# Editing an antibody Fv against a DUF4288 protein

The target is a DUF4288 domain-containing protein from Pseudomonadota.

Target sequence: MSMFIGVDILEYLASWASSKSKIFSGESLIVELSERLGDEVKAQYIEIEGNGLLSRATLWETGNLVLEAIDIESEQHAISEIYELRDHAQIDDKLNWWLSEIATYEKV

Its site is mostly helical. Y12, S15, W16, S19, K20 and K22 to F24 form one stretch, and H88, A89, D92 to K94, N96, W97 and L99 another. E81 and Y83 lie in strand structure.

Starting antibody Fv: VH: QITLKESGPTLVKPTQTLTLTCTVSGFSLLLFNVNWIRQPPGKALEWLGVIYSTGYTSYNAAFMSRLTITKDNSKNQVVLTMNNMDPVDTATYYCARFGYSKSGAYIEYWGQGTLVTVSS VL: DIQMTQSPSSLSASVGDRVTITCKASQDIEDNLAWYQQKPGKAPKLLIYDATTLQTGVPDRFSGSGYGTDFTFTISSLQPEDIATYFCQQYDDLPYTFGQGTKLEIK

The predicted pose of the binder on its target:
Amino acid sequence: MSMFIGVDILEYLASWASSKSKIFSGESLIVELSERLGDEVKAQYIEIEGNGLLSRATLWETGNLVLEAIDIESEQHAISEIYELRDHAQIDDKLNWWLSEIATYEKV
Amino acid sequence: QITLKESGPTLVKPTQTLTLTCTVSGFSLLLFNVNWIRQPPGKALEWLGVIYSTGYTSYNAAFMSRLTITKDNSKNQVVLTMNNMDPVDTATYYCARFGYSKSGAYIEYWGQGTLVTVSS
Amino acid sequence: DIQMTQSPSSLSASVGDRVTITCKASQDIEDNLAWYQQKPGKAPKLLIYDATTLQTGVPDRFSGSGYGTDFTFTISSLQPEDIATYFCQQYDDLPYTFGQGTKLEIK
């Protein structure tokens, strides 16, 4: 059971967002970190608008992570990934990949 | 151009503390993680640990009792500290940066390596 | 820890030969496998990641295959500059672990 990944994982998401503050500013990305949501199983998300994409990373305290990016013009998914992760190292890996794809995205 | 460079080479006596500094260029420690890896002579590489852009760390359990990794983002420096060195710790030490795919984080860039000799 | 078993430990081949090296993981690592080249006195160089993806700037005579536990690295036509030690690395779970290496020599 992965039910003990909880609160520390959501704290990692917030720390990750904070650590990237320079790149968000330097890339002209509009970034929003949600409040923690849900009652029994909490979740939190980061939204990034920029580079022609509307992107979201949603993390549940169970370790479930959903990564999305939608091309605003074509309305097609550039990123659509679902993971079940167990620690902050795996979360960091996926978030860094997601951000890198957003930052280097080339419109079709 | 992405580069990583380890300080040294270093001669350390048994029981002493090793301190190595990795100086990075061409990328920001606010965005990328830095690993420490060593290679004993004639043996396989061993991953020691990583410091994340967030300041969090992960250590190989085999070394974590005597291993500390820290960084200074403004100086572009990552520092390895390893206590209680022993002759078996003689190796080339590398700092290295991840690349990322949707599958995971793989080591993409390596420093040139620095020899650490532990000898009385 | 995930153990990476590599074979053979050494290999002699002639220029133009097809060379094959294998890595076996002690558990399913999906495609979380990289291959490196290390020439004497030098740092490792990434050749292949995600088991099959060729790193930018790496000649296409190098290739990788496999998924799960069994992985293969191939040089389709050996060149003199390919003398090196080759090793695999898994990045599915911490600690990251490496194969012991295959020393490749020219006959």

Numbering runs sequentially along each chain, not by an antibody scheme. All structures and binding outcomes here are computed, not measured. Each candidate is built on and compared with the current lead, initially this Fv.

1. Heavy-chain S101W comes with light-chain D92W/Y96H. The original residues only graze target W97, Q90 and D93, respectively. Predicted affinity falls sharply, and no reliable pose emerges. The bulky tryptophans may crowd the interface, but no edit can be blamed individually.

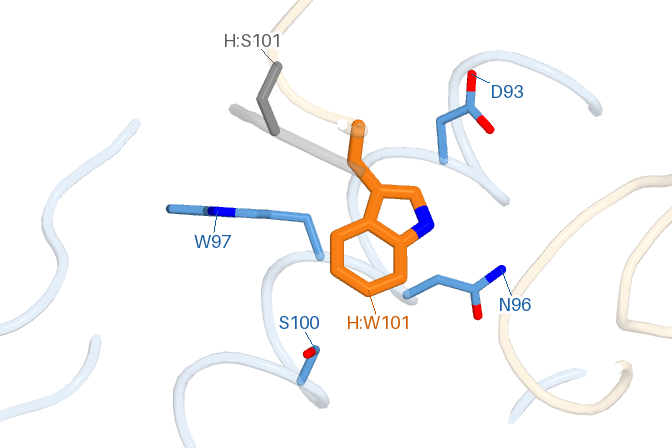
Heavy-chain S101W near target D93, N96 and W97, with the old side chain gray, the new one orange and target residues blue. These views use one predicted model apiece and draw its polar contacts as dashes; the discussion ignores those that don't recur across predictions.

2. Heavy-chain Y56R/S58G is paired with light-chain L94K. In CDR-H2, the tyrosine rests against target Y12 and H88 and the serine hydrogen-bonds to H88, while the CDR-L3 leucine brushes target A89. The candidate ranks far lower and cannot be placed with confidence. Losing the contacts around target H88 is one possible cause.

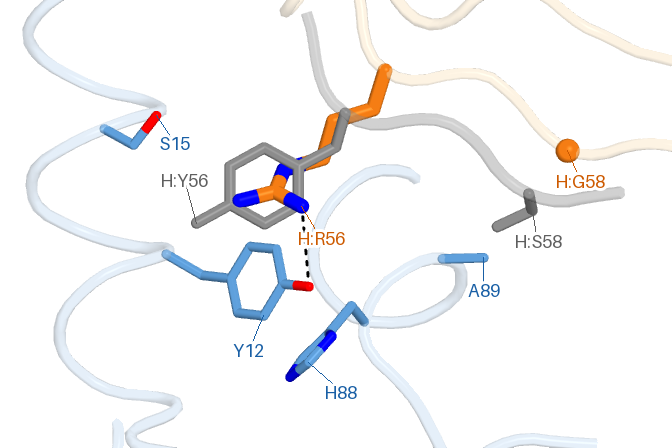
Heavy-chain Y56R/S58G beside target Y12, H88 and A89.

3. Heavy-chain Y100F removes the hydroxyl from a CDR-H3 tyrosine that lies against target D93, N96 and W97 and hydrogen-bonds to N96. Predicted affinity falls steeply, leaving the pose uncertain. Because the ring is retained, the hydroxyl probably matters, perhaps through that hydrogen bond.

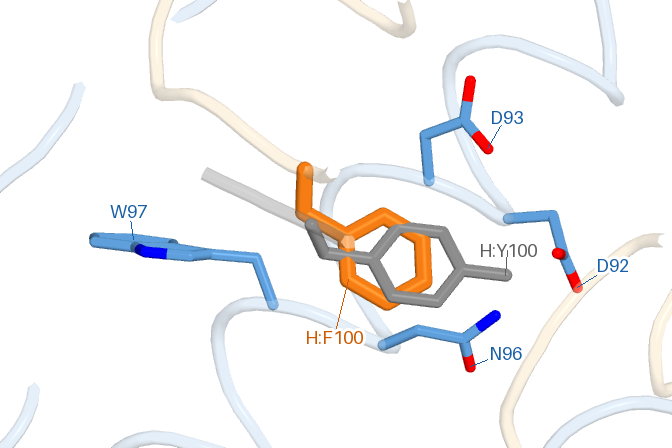
Heavy-chain Y100F with target D93, N96 and W97.

4. Heavy-chain T54M replaces a CDR-H2 threonine that nestles among target Y12, S15 and W16 and hydrogen-bonds to Y12. It ranks much worse, with no dependable pose. Methionine lacks the hydroxyl and is probably too long for this spot.

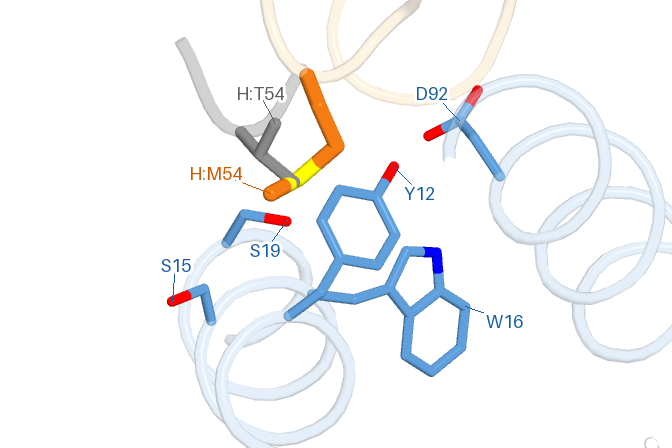
Heavy-chain T54M among target Y12, S15 and W16.

5. Heavy-chain Y56F/G104L accompanies light-chain Y96I. The heavy-chain tyrosine contacts target Y12 and H88, the glycine skims target K94, and the light-chain tyrosine just reaches target D93. A large fall in predicted affinity follows. With the pose unresolved, the lost hydroxyls cannot be separated from the bulk added at the glycine.

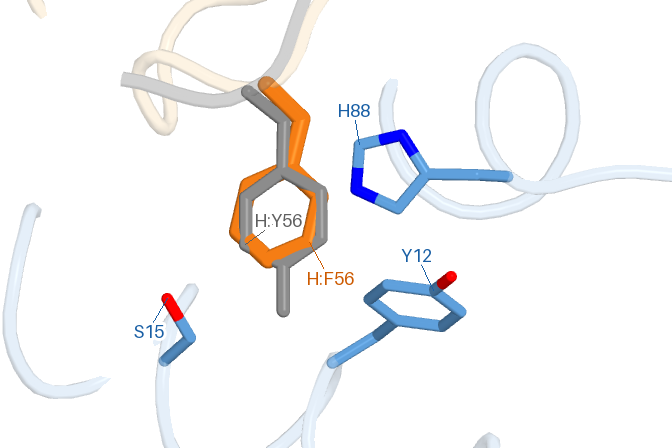
Heavy-chain Y56F beside target Y12, S15 and H88.

6. Heavy-chain Y100E/S103Q/G104H reworks CDR-H3. The tyrosine lies on target D93, N96 and W97, the serine has a backbone hydrogen bond with target K94, and the glycine grazes that lysine. This candidate ranks far worse and has no trustworthy pose. Replacing a ring with a negative charge near target D93 could be costly, although the other edits may contribute.

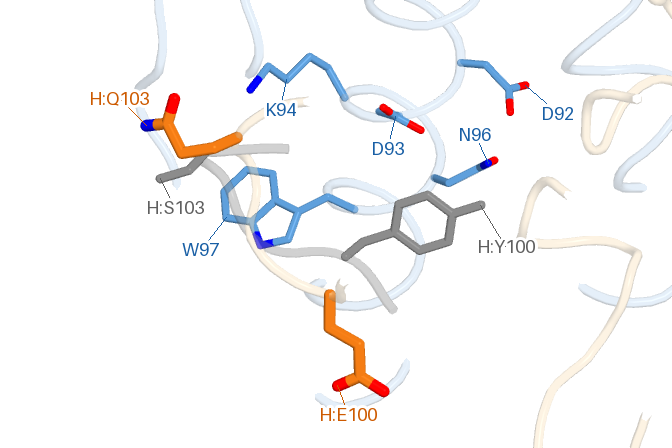
Heavy-chain Y100E/S103Q near target D93, K94, N96 and W97.

7. Heavy-chain G104A adds only a methyl group to the glycine that lightly touches target K94. Predicted affinity falls a long way, and the complex is not reliably placed. So faint a contact does not explain the loss. The loop may need a backbone shape, or a close fit, that glycine allows.

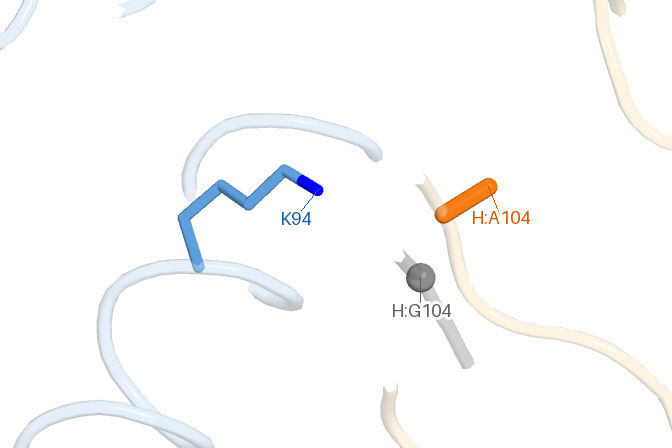
Heavy-chain G104A next to target K94.

8. Heavy-chain Y56V swaps the ring lying against target Y12 and H88 for a small branched side chain. It ranks far lower, without a credible pose. Valine probably cannot supply the broad surface that tyrosine offers these aromatic neighbours.

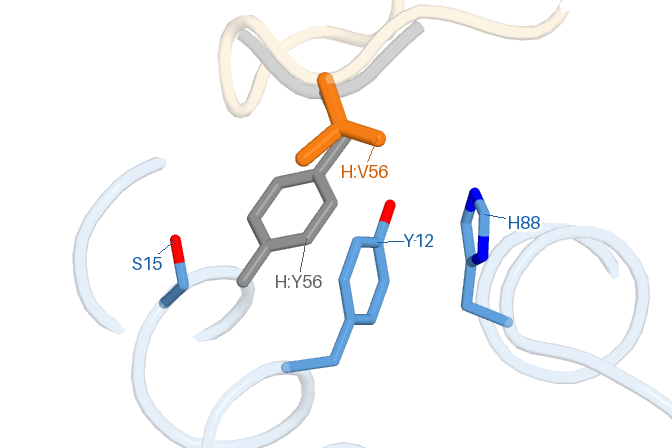
Heavy-chain Y56V with target Y12, S15 and H88.

9. Heavy-chain L30T changes a CDR-H1 leucine that leans on target K22. Predicted affinity rises, and this becomes the current lead. The threonine only brushes target S19 and K22, so its contacts do not account for the gain.

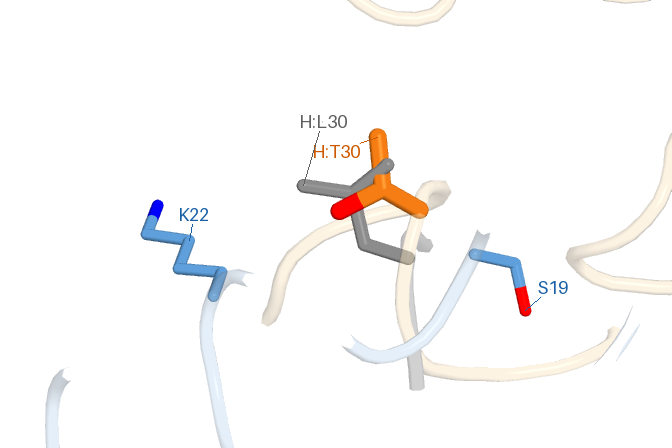
Heavy-chain L30T near target S19 and K22.

10. Heavy-chain S103K alters the CDR-H3 serine that shares a backbone hydrogen bond with target K94. The candidate ranks much lower than the current lead. That bond survives and heavy-chain K102 gains a backbone hydrogen bond with target Y83, but heavy-chain Y56 loses a contact with target V7. A long, positive side chain may be unwelcome so near target K94.

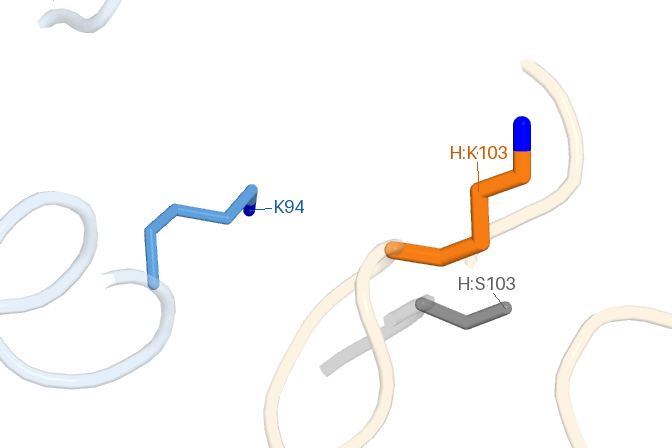
Heavy-chain S103K beside target K94.

11. Heavy-chain Y52R replaces a CDR-H2 ring that covers target H88, A89 and D92. Predicted affinity falls. The arginine still meets target A89 and D92 and forms a salt bridge with D92, but leaves H88. Elsewhere, gains include a salt bridge from light-chain D92 to target R86, while heavy-chain contacts with target S15, S19 and E81 are lost. The new charge pairs apparently do not repay what is given up.

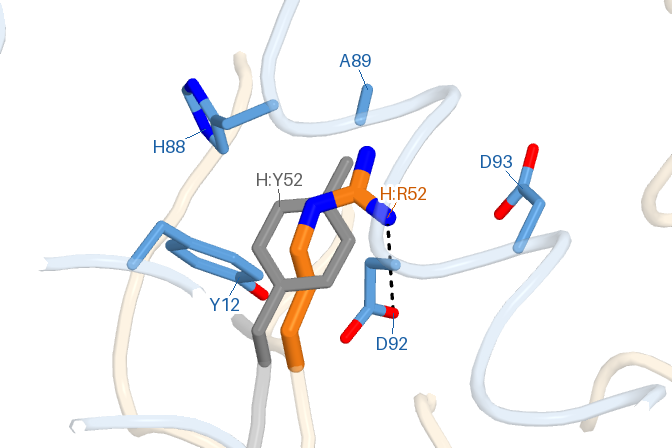
Heavy-chain Y52R with target H88, A89, D92 and D93.

12. Heavy-chain S58D/S103K is combined with light-chain L94Y. In the current lead, heavy-chain S58 only skims target H88 and A89, heavy-chain S103 has its backbone bond with target K94, and the leucine grazes target A89. The combination ranks worse. The aspartate hydrogen-bonds to target H88, the tyrosine settles against A89, and the bond with K94 persists. The drop is smaller than for heavy-chain S103K alone, suggesting that the other two edits together offset part of its cost.

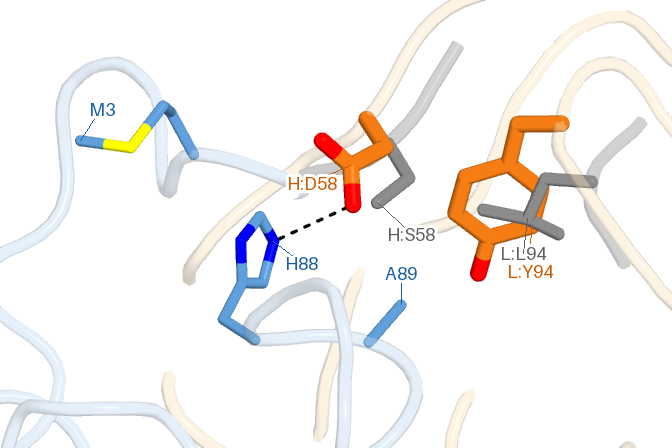
Heavy-chain S58D and light-chain L94Y near target M3, H88 and A89.

13. Heavy-chain Y52R/S58D joins light-chain L94Y. The old tyrosine covers target H88, A89 and D92, while the serine faintly touches H88 and A89, and the leucine A89. Predicted affinity rises, and all three edits join heavy-chain L30T in the current lead. The arginine now forms salt bridges with target D92 and D93, the aspartate hydrogen-bonds to H88, and the new tyrosine rests on A89, although some contacts with target S15, S19 and K20 go. Plausibly the aspartate engages the histidine that arginine abandons and balances its charge, which would explain why heavy-chain Y52R fares differently alone.

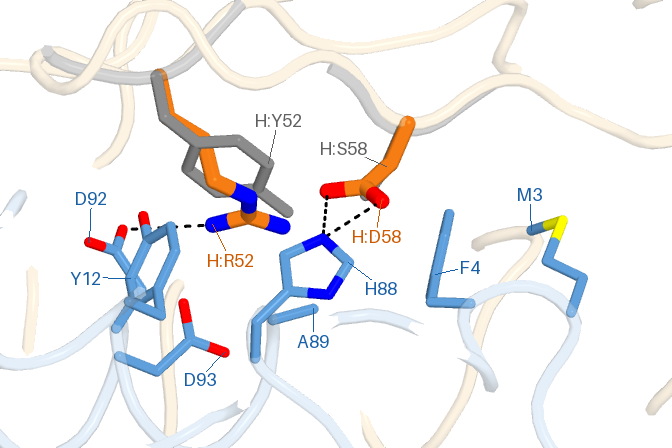
Heavy-chain Y52R/S58D facing target H88, A89, D92 and D93.

14. Heavy-chain S53T adds a methyl group to a CDR-H2 serine that hydrogen-bonds to target K20. The ranking is essentially unchanged, and the current lead keeps serine. Threonine makes the same bond, so either small hydroxyl-bearing residue seems to serve.

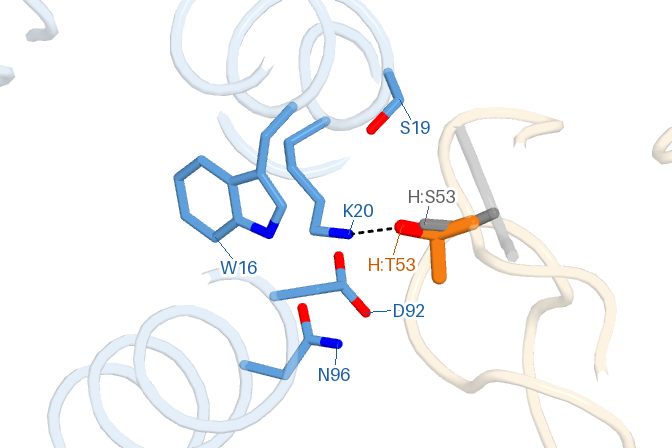
Heavy-chain S53T near target W16, S19 and K20.

15. Heavy-chain Y56I replaces the tyrosine, which now sits against target V7 and Y12. This candidate ranks lower. Isoleucine contacts target Y12 and H88 but no longer V7. As with valine, a branched aliphatic side chain appears to be a poor substitute for the longer, flat tyrosine.

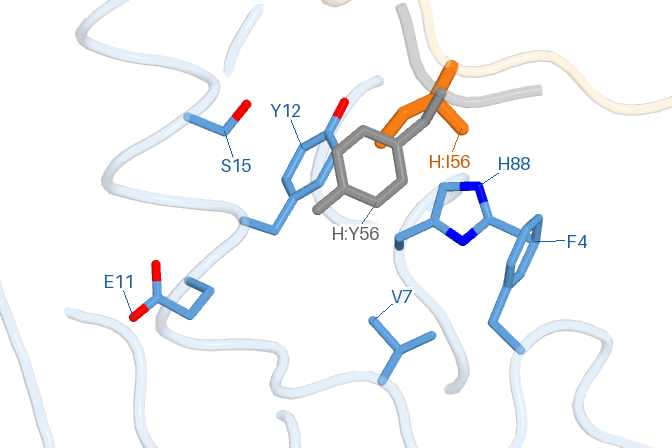
Heavy-chain Y56I among target V7, Y12 and H88.

16. Heavy-chain T30L restores the original leucine where threonine only brushes target S19 and K20. Predicted affinity rises, making this the current lead. Leucine lies against target S19 and I23 and makes a backbone hydrogen bond with K20. Heavy-chain S28, L31 and T54 gain contacts with target I23, F24 and S15, respectively, while heavy-chain Y100 loses D93. Since threonine ranks higher in the starting background, the intervening edits may have shifted how CDR-H1 meets the helix.

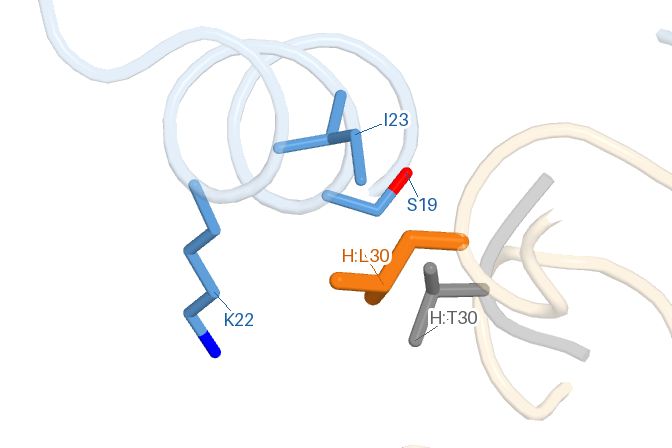
Heavy-chain T30L beside target S19, K22 and I23.

Candidate 16 is the best overall. It differs from the start by heavy-chain Y52R/S58D and light-chain L94Y, ranks far higher, and has a confidently modelled interface.

Final design: VH: QITLKESGPTLVKPTQTLTLTCTVSGFSLLLFNVNWIRQPPGKALEWLGVIRSTGYTDYNAAFMSRLTITKDNSKNQVVLTMNNMDPVDTATYYCARFGYSKSGAYIEYWGQGTLVTVSS VL: DIQMTQSPSSLSASVGDRVTITCKASQDIEDNLAWYQQKPGKAPKLLIYDATTLQTGVPDRFSGSGYGTDFTFTISSLQPEDIATYFCQQYDDYPYTFGQGTKLEIK

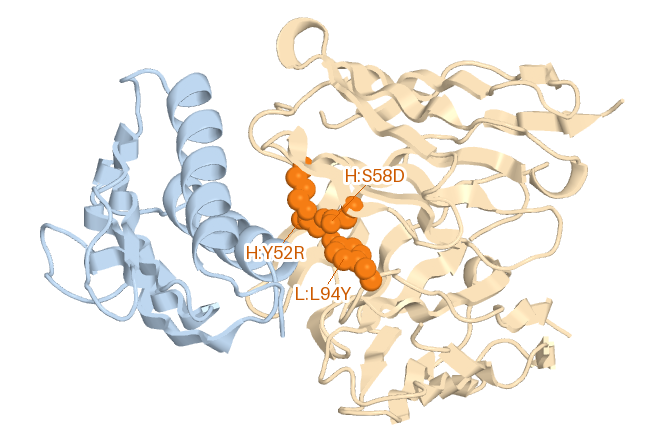
The final complex, target pale blue and binder pale orange, with heavy-chain Y52R/S58D and light-chain L94Y as orange spheres.

The predictions favor treating target H88, A89, D92 and D93 as one patch. Heavy-chain R52 pairs with the acids, heavy-chain D58 hydrogen-bonds to the histidine, and light-chain Y94 covers the alanine, with the gain seen for the three together. Along the other helical stretch, they favor small hydroxyl-bearing residues at heavy-chain 53 and 54 for target K20 and Y12, and tyrosine at heavy-chain 56. In the final setting, heavy-chain L30 and L31 supply hydrophobic cover around target I23 and F24.

In CDR-H3, the predictions favor keeping heavy-chain Y100, hydroxyl included, against target N96 and W97, and glycine at heavy-chain 104. Heavy-chain K102 pairs with target E81 and heavy-chain N33 bonds to target D92, though neither is tested by an edit. On the heavy chain, the predictions argue against methionine at 54, branched aliphatics at 56, lysine at 103, and arginine at 52 without its partners.